Antibody Fv mutants against a Streptomyces DUF6415 protein

The target was a DUF6415 family natural product biosynthesis protein from Streptomyces.

Target sequence: MATTEQHHRPTATDIARDVQLAESLARWPGDQRAQACRERLRDYIQLLADPAETQVRLMPTSRARDVAEQSIRHARRLLADGRHGDPGACLALLAGAVRHLMQYAGMPR

Starting Fv, numbered sequentially along each chain: VH: EVQLVESGGGLVQPGGSLRLSCAASGFTFSDVGMNWVRQAPGKGLEWVSWINNSGDGTYYADSVKGRFTISRDNAKNSLSLQMNSLRDEDTAVYYCARELIKDPTIGMDVWGQGTTVTVSS VL: DIQMTQSPSSVSASVGDRVTITCRASQGISDFLAWYQQKPGKAPKFLIYAASRLQSGVPSRFSGSGSGTDFTLTISSLQPEDFATYYCLQNLDFPLTFGGGTKVEIK

Modelled complex:
Amino acid sequence: MATTEQHHRPTATDIARDVQLAESLARWPGDQRAQACRERLRDYIQLLADPAETQVRLMPTSRARDVAEQSIRHARRLLADGRHGDPGACLALLAGAVRHLMQYAGMPR
Amino acid sequence: EVQLVESGGGLVQPGGSLRLSCAASGFTFSDVGMNWVRQAPGKGLEWVSWINNSGDGTYYADSVKGRFTISRDNAKNSLSLQMNSLRDEDTAVYYCARELIKDPTIGMDVWGQGTTVTVSS
Amino acid sequence: DIQMTQSPSSVSASVGDRVTITCRASQGISDFLAWYQQKPGKAPKFLIYAASRLQSGVPSRFSGSGSGTDFTLTISSLQPEDFATYYCLQNLDFPLTFGGGTKVEIK
């Protein structure tokens, strides 16, 4: 009998939609959707970071691989403390991190 | 019953001012954002302004920015639109509308009946 | 700002007809699109959110589809009470923007 949270796993479409919303809300931080969007983006980083890292390790040594590894480290640092600074800037950083992780994890657009 | 009722419309000369009010009842006003939307005679809908639930976040259409001020008084369940430097093109029916969050999207699910503003020489 | 282009501007139709209204966004808006119905002298009525989801109490003959830039509202079998003007609204980004409207009239 399955008793997992896998019923709540977001699709690539769900994640891309929230990235686009976050980019908009970064300019409009007073919108009431901002807090829920930020929490979902943080969840997406947690979901995507390990798969993205796995795929990046399969890449040949290259500038692109180095950039990808740096992006993954940046995303993990955002989880450590993403509450400081301007709320709009926080959303923008999280959205960019998720966008990169989706790309590296090989999720469809 | 959820209700929104606008008031304060009227006839005003160009350059004049009006203050519109929107009285809310039947729901927790302080939980939701609010919009003003207008419709010129024979024309389509135009979003005018938005205010968040606490009243500390606002946005305006470019056509009204600097002339109109949206505000709310959550203790009185009241939304307001202060309209200054009125122009002929501000002539419209003005609706207040309640924001409905269907996260991650939004809508305007409850609308008032509208109040008419006529700006004429 | 995101521009919404709605077409046709009007359509003449008979009761029972299938009516299709389109809306195009000037840039991708995912499914951040709503549809409203307005009858003369009345406030708009919220029909559809998230491009395809029916608001509570909306008859099932209404349907919405689309994502990205191209969106469609369909009335599968037009009823007398459906003669109205229909508006799309994008709600991804401020300023919120309506389409120009489509008037559905008796043929």

All structures were computer models, and the effects on binding were predicted from them rather than measured.

The first mutant carried heavy-chain D103F, replacing an aspartate that formed a salt bridge with target R40. It was predicted to weaken binding greatly, and the starting design remained the running best. The mutant could not be placed reliably on the target, so its contacts were unknown. Phenylalanine may have hurt by removing the charge that paired with the arginine, by adding bulk, or both.

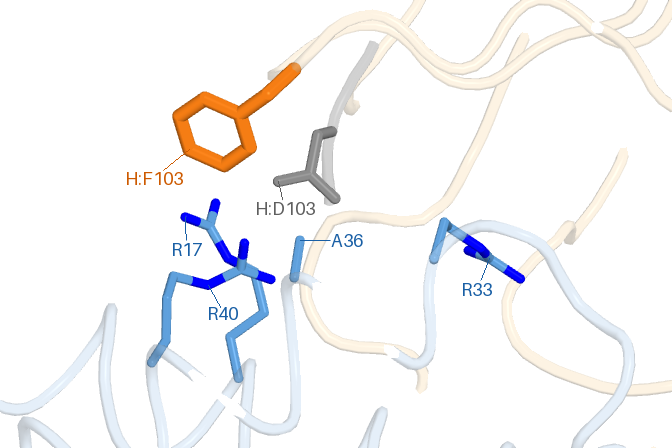
Heavy-chain D103F laid onto the earlier pose, with the old side chain gray, the new one orange and target R17, R33, A36 and R40 blue. The close-ups each come from a single predicted structure, whose polar contacts are dashed; some don't hold up in repeat predictions, and the text doesn't count them.

Heavy-chain I101Q was combined with light-chain F32D. The isoleucine had rested against target Q32, and the phenylalanine against target R17 and L21. The pair gave a large predicted loss and was dropped. No dependable complex emerged. Both mutations put polar groups in place of hydrophobic packing surfaces, a plausible cost that could not be assigned to either alone.

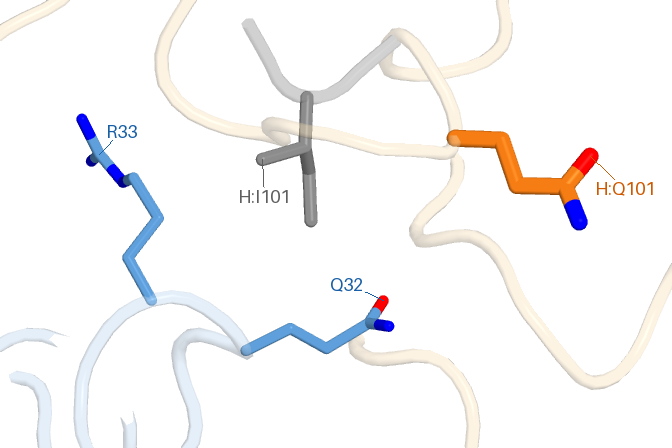
Heavy-chain I101Q overlaid on the earlier pose, with target Q32 and R33.

Heavy-chain I101F came with light-chain D93Q. The isoleucine had contacted target Q32, while the aspartate had hydrogen-bonded to target S24 and W28 and formed a salt bridge with R27. This mutant was predicted to be strongly deleterious and was not kept. Its binding mode was uncertain. Glutamine could not have preserved the salt bridge, though crowding by the new phenylalanine might also have contributed.

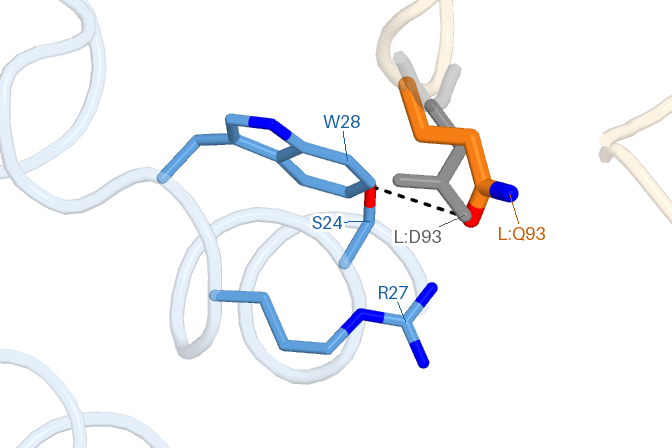
Light-chain D93Q with target S24, R27 and W28.

The light-chain mutations S30G and F32L were made together. Both original residues had lain against target R17, with the serine also hydrogen-bonding to target Q20 and the phenylalanine touching target L21. The combination was expected to hurt badly and was discarded. Modelling gave no trustworthy placement. Losing the hydroxyl and the flat ring together may have left this loop with too little hold on the target helix.

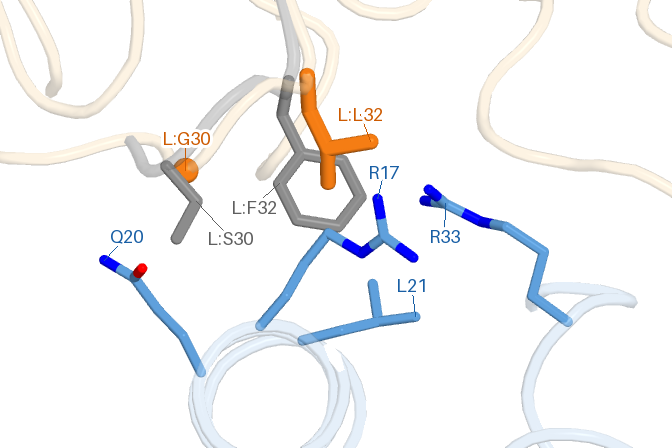
Light-chain S30G and F32L overlaid on the earlier pose, with target R17, Q20, L21 and R33.

Heavy-chain T105D altered a threonine that only grazed target R33. A large loss was predicted, so the threonine stayed. An acid near target arginines might have looked attractive, but no reliable structure was obtained and there were no contacts to explain the result.

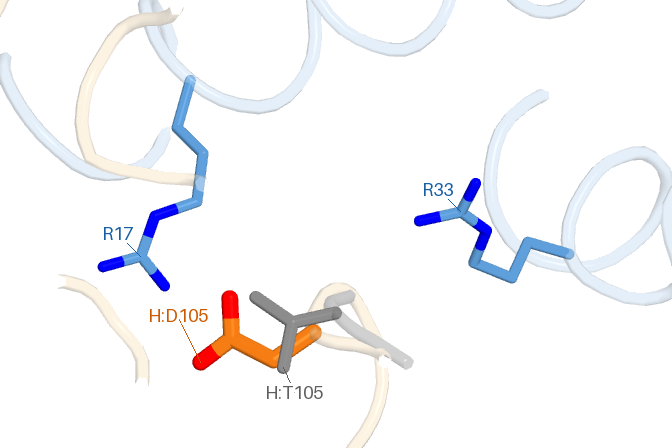
Heavy-chain T105D with target R17 and R33.

Heavy-chain Y59W enlarged an aromatic residue that leaned on target W28. It was predicted to weaken binding sharply and was set aside. The new contacts could not be established. Possibly the larger indole did not fit where the tyrosine ring had met the target tryptophan.

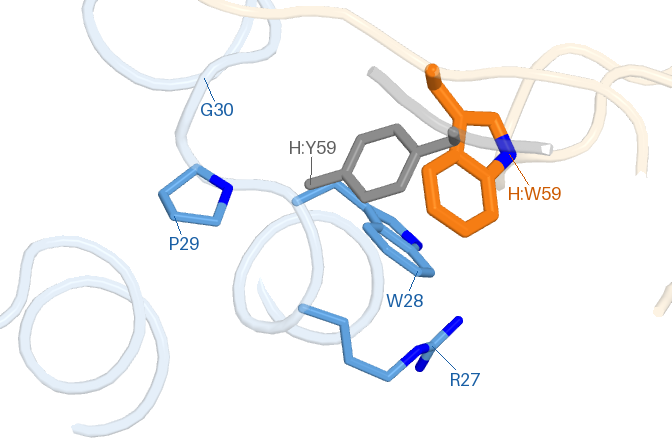
Heavy-chain Y59W with target R27, W28, P29 and G30.

The next mutant paired heavy-chain D103E with light-chain D31G. These aspartates had formed salt bridges with target R40 and R17, respectively. The predicted loss was again large, leaving the starting design as the running best. No convincing pose was found. Glycine removed one charge and glutamate held the other on a longer arm, so either might have disrupted the pairing with the arginines.

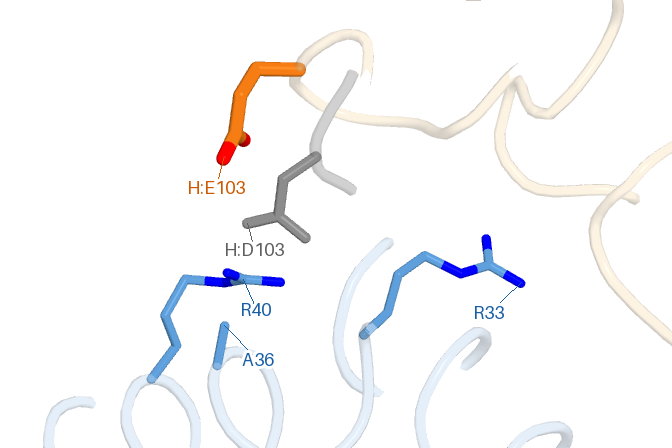
Heavy-chain D103E overlaid on the earlier pose, with target R33, A36 and R40.

Heavy-chain P104L was tried with light-chain D31N. The proline had touched target R17 and made a backbone hydrogen bond to target R33, and the aspartate had been salt-bridged to target R17. The mutant was predicted to strengthen binding and became the running best. Leucine kept the backbone bond and nestled against target L21, C37 and R40, while asparagine held target R17 through packing and a hydrogen bond. Elsewhere, contacts around target Q32 rearranged, and heavy-chain E99 no longer sat close to the like-charged target D31. Better filling of a largely nonpolar patch by leucine seemed the likeliest reason, although neither mutation was tested alone.

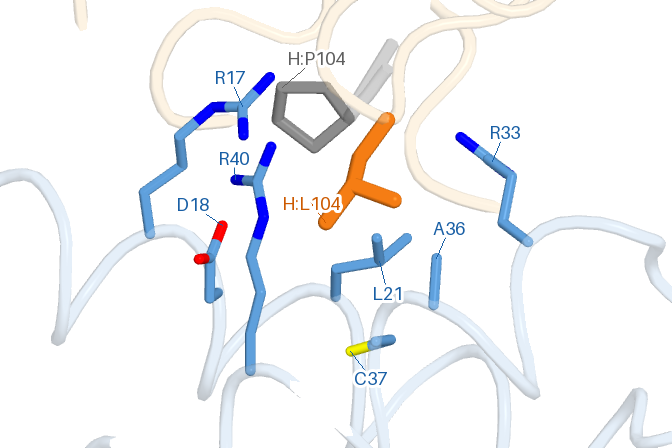
Heavy-chain P104L with target R17, D18, L21, R33, A36, C37 and R40.

On that background, heavy-chain T105S was combined with the light-chain reversion N31D. The threonine had only brushed target R17 and R33, and the asparagine had hydrogen-bonded to target R17. This was a predicted gain, and both mutations were carried forward. Serine now hydrogen-bonded to target R17, and the aspartate regained its salt bridge to the same residue. A hydroxyl and a carboxylate together probably suited the arginine's charged, hydrogen-donating tip, but their shares could not be separated.

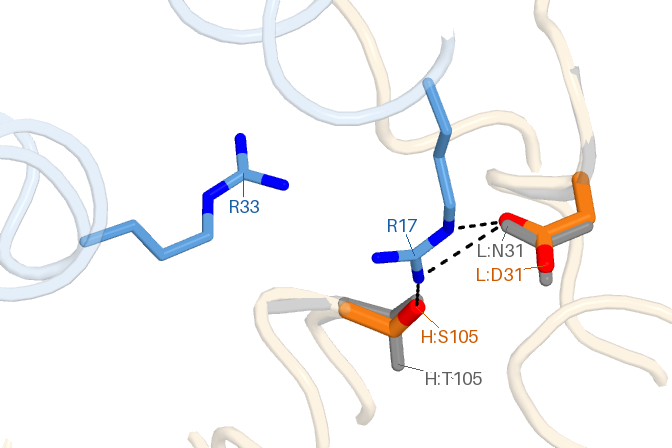
Heavy-chain T105S and light-chain N31D with target R17 and R33.

Heavy-chain N53T and light-chain F32Y followed. The asparagine had met target Q32 through packing and a backbone hydrogen bond, and the phenylalanine had covered target R17 and L21. Together they were predicted to be highly deleterious, and neither was retained. The complex could not be modelled with confidence. Threonine's branching or tyrosine's extra hydroxyl may have been hard to accommodate, but the cause stayed unresolved.

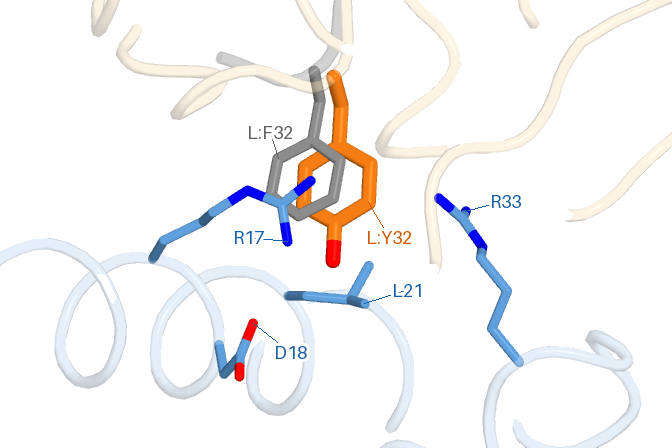
Light-chain F32Y overlaid on the earlier pose, with target R17, D18, L21 and R33.

Light-chain F94R replaced a phenylalanine that lay against target W28 and D31. The mutation was predicted to be beneficial and joined the running best. Arginine maintained the contact with target W28 and added a salt bridge to target D31, while light-chain D93 lost its packing against target S24. The long side chain apparently served both neighbours, offering a surface to the tryptophan and an opposite charge to the aspartate.

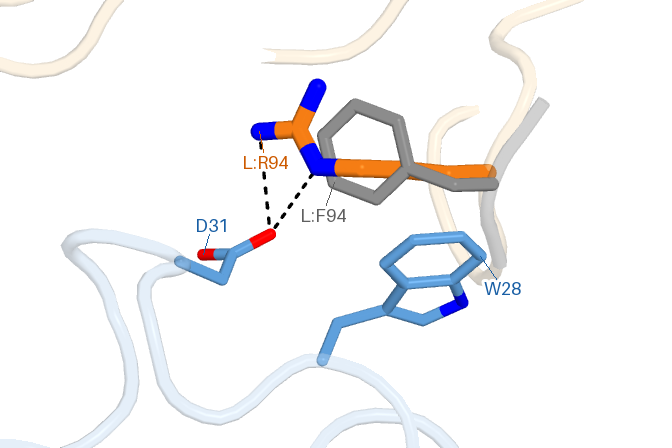
Light-chain F94R with target W28 and D31.

The heavy-chain mutations N53D and L104D were introduced together. The asparagine had engaged target Q32, and the leucine had sat among target L21, A36, C37 and R40. The pair was predicted to weaken binding and was dropped. Heavy-chain D53 kept the asparagine's contacts. Heavy-chain D104 still touched target L21 and gained a salt bridge to R40, but it lost target A36 and C37 and approached the like-charged target D18. Meanwhile, heavy-chain D103 lost its own bridge to target R40, and heavy-chain S105 its bond to target R17. The new ion pair thus seemed merely to replace an existing one, at the price of repulsion and poorer packing.

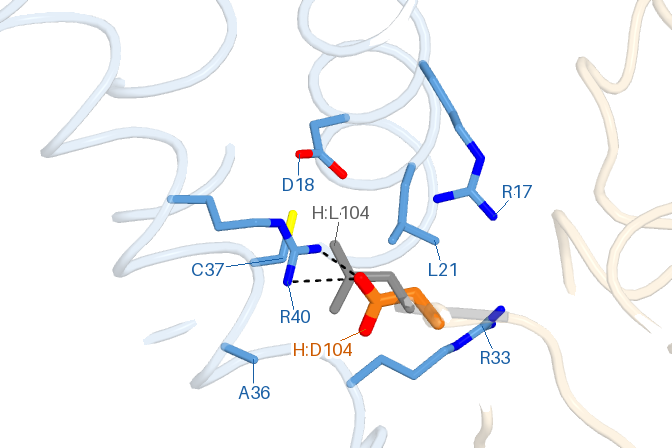
Heavy-chain L104D with target R17, D18, L21, R33, A36, C37 and R40.

Heavy-chain E99H was paired with light-chain R94M. The glutamate had made only glancing contact with target Q32, whereas the arginine had engaged target W28 and D31. A loss was predicted, and the running best stood. Histidine found no lasting partner, and methionine retained target W28 without the salt bridge. Backbone hydrogen bonds appeared around target G30 and Q32, but heavy-chain W50 lost its packing with target Q32 and heavy-chain S105 its bond to target R17. The missing positive charge was a likely cause, though histidine could have contributed.

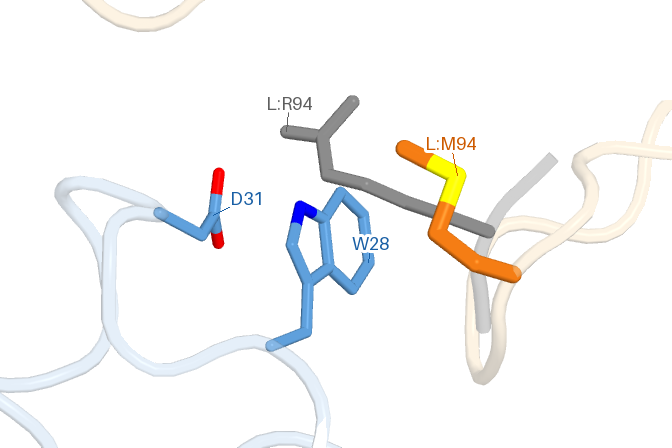
Light-chain R94M with target W28 and D31.

Light-chain R94T alone changed the same arginine, the partner of target W28 and D31. It was expected to hurt, so arginine was kept. Threonine still touched target W28 but offered target D31 no charge. Other hydrogen bonds shifted, with new ones to the target backbone and the loss of those from light-chain D93 to target W28 and heavy-chain S105 to target R17. Since phenylalanine, methionine and threonine all reached the tryptophan, the salt bridge best explained arginine's predicted advantage.

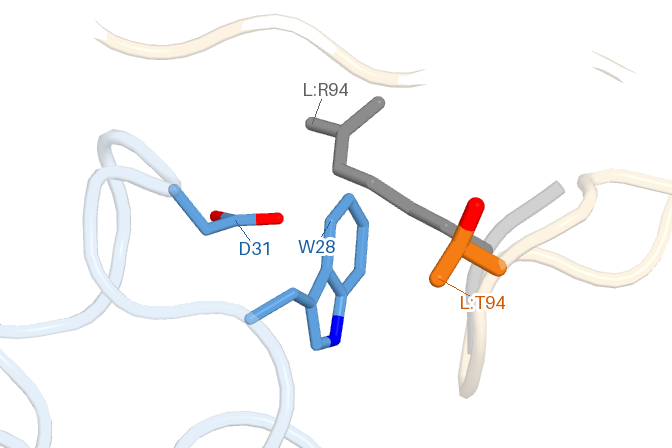
Light-chain R94T with target W28 and D31.

Heavy-chain D31H changed an aspartate that lay just within reach of target Q32. It was predicted to be neutral and was not adopted. Histidine was equally peripheral, although heavy-chain Y59 picked up a hydrogen bond to the backbone of target W28. The mutated side chain probably lay too far out to matter much.

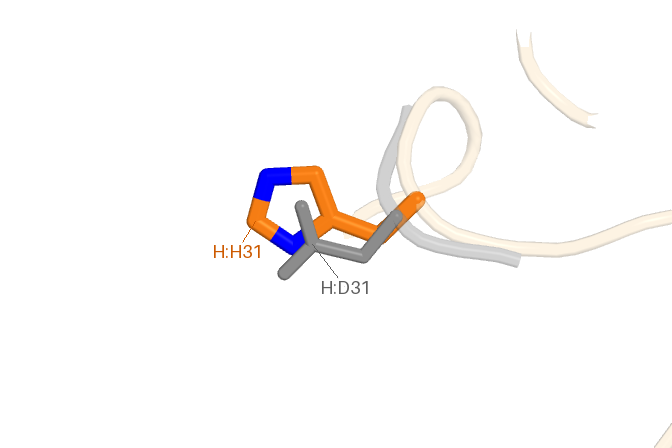
Heavy-chain D31H, with no target residue close enough to be drawn.

Heavy-chain E99S and I101N were made as a pair. The glutamate had skimmed target Q32, and the isoleucine had pressed against target Q32 and R33. Predicted binding was about the same, so the running best did not change. Serine made hydrogen bonds to target Q32, as did heavy-chain W50, while the new asparagine kept only target R33. Heavy-chain N52 and N53 lost their hold on target Q32. The gains and losses around that glutamine appeared roughly to cancel.

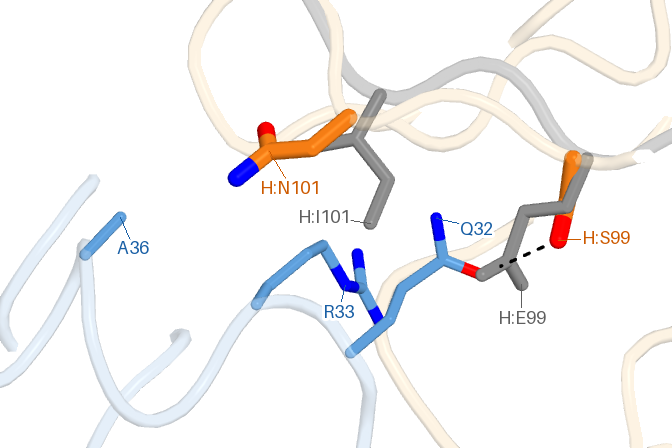
Heavy-chain E99S and I101N with target Q32, R33 and A36.

Heavy-chain D31S put a small, uncharged residue in place of the aspartate on the fringe of target Q32. It was expected neither to help nor to hurt, and the aspartate stayed. Serine made the same marginal contact and nothing else changed, again suggesting that this position contributed little.

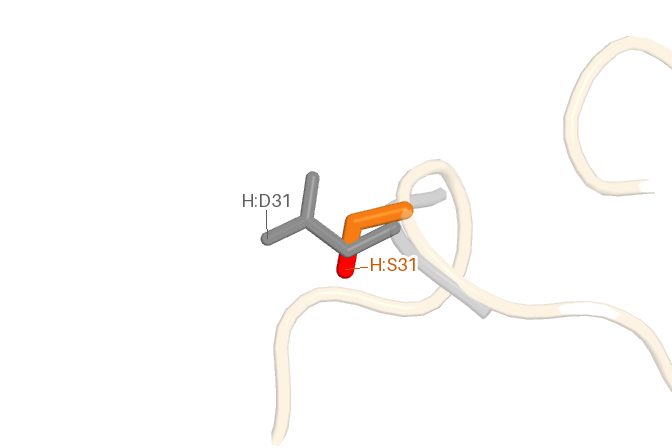
Heavy-chain D31S, with no target residue near enough to show.

Light-chain F32T replaced the ring that spanned target R17 and L21. The mutation was predicted to be deleterious and was not kept. Threonine scarcely reached target R17 and lost L21 altogether. Heavy-chain S105 also lost its bond to target R17, and heavy-chain W50 its packing with target Q32, although backbone hydrogen bonds formed elsewhere. Threonine was probably too short to cover the surface that phenylalanine had fitted.

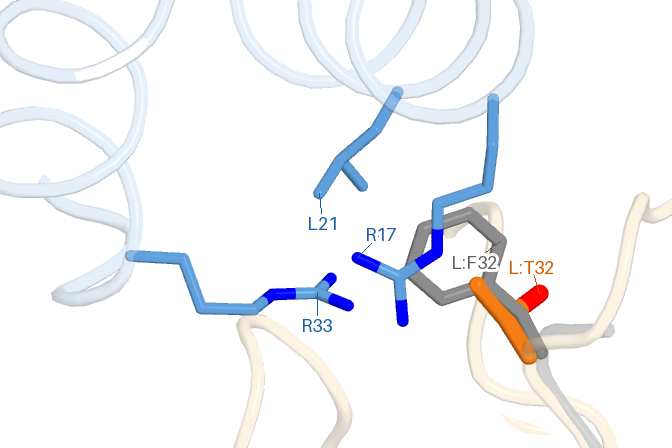
Light-chain F32T with target R17, L21 and R33.

The best design overall carried heavy-chain P104L and T105S and light-chain F94R, with light-chain D31 as at the start. Its interface was modelled with confidence, and it was predicted to bind far more strongly than the starting design.

Final Fv: VH: EVQLVESGGGLVQPGGSLRLSCAASGFTFSDVGMNWVRQAPGKGLEWVSWINNSGDGTYYADSVKGRFTISRDNAKNSLSLQMNSLRDEDTAVYYCARELIKDLSIGMDVWGQGTTVTVSS VL: DIQMTQSPSSVSASVGDRVTITCRASQGISDFLAWYQQKPGKAPKFLIYAASRLQSGVPSRFSGSGSGTDFTLTISSLQPEDFATYYCLQNLDRPLTFGGGTKVEIK

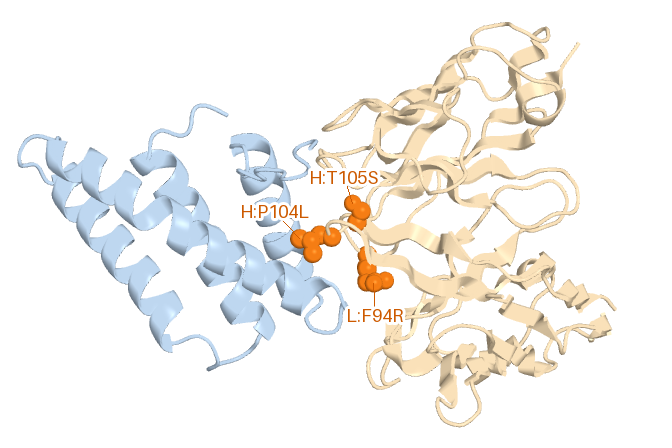
The whole final complex, with the target pale blue, the binder pale orange and the side chains that differ from the start as orange spheres.

Taken together, the predictions favored a binder that met this target's arginines with well-placed acids: heavy-chain D103 for target R40, light-chain D31 for target R17 and light-chain D93 for target R27. The small hydroxyl of heavy-chain S105 supported target R17 as well. At light-chain 94 the preferred charge was positive, with arginine pairing with target D31 while resting on target W28.

For packing, the models favored leucine at heavy-chain 104 against target L21, A36 and C37, phenylalanine at light-chain 32 across target R17 and L21, and tyrosine at heavy-chain 59 beside target W28. Heavy-chain 31 was tolerant, and target Q32 could be held by different mixtures of packing and hydrogen bonds. Several of these preferences, including those at heavy-chain 104 and light-chain 31 and 93, rested only on paired mutations.

The predictions argued against extra acids at heavy-chain 104 or 105, larger aromatic side chains at heavy-chain 59 or 103, an uncharged residue at light-chain 94, and every tested replacement of light-chain F32. Added charge appeared to help where it reached an opposite charge while preserving the packing around it.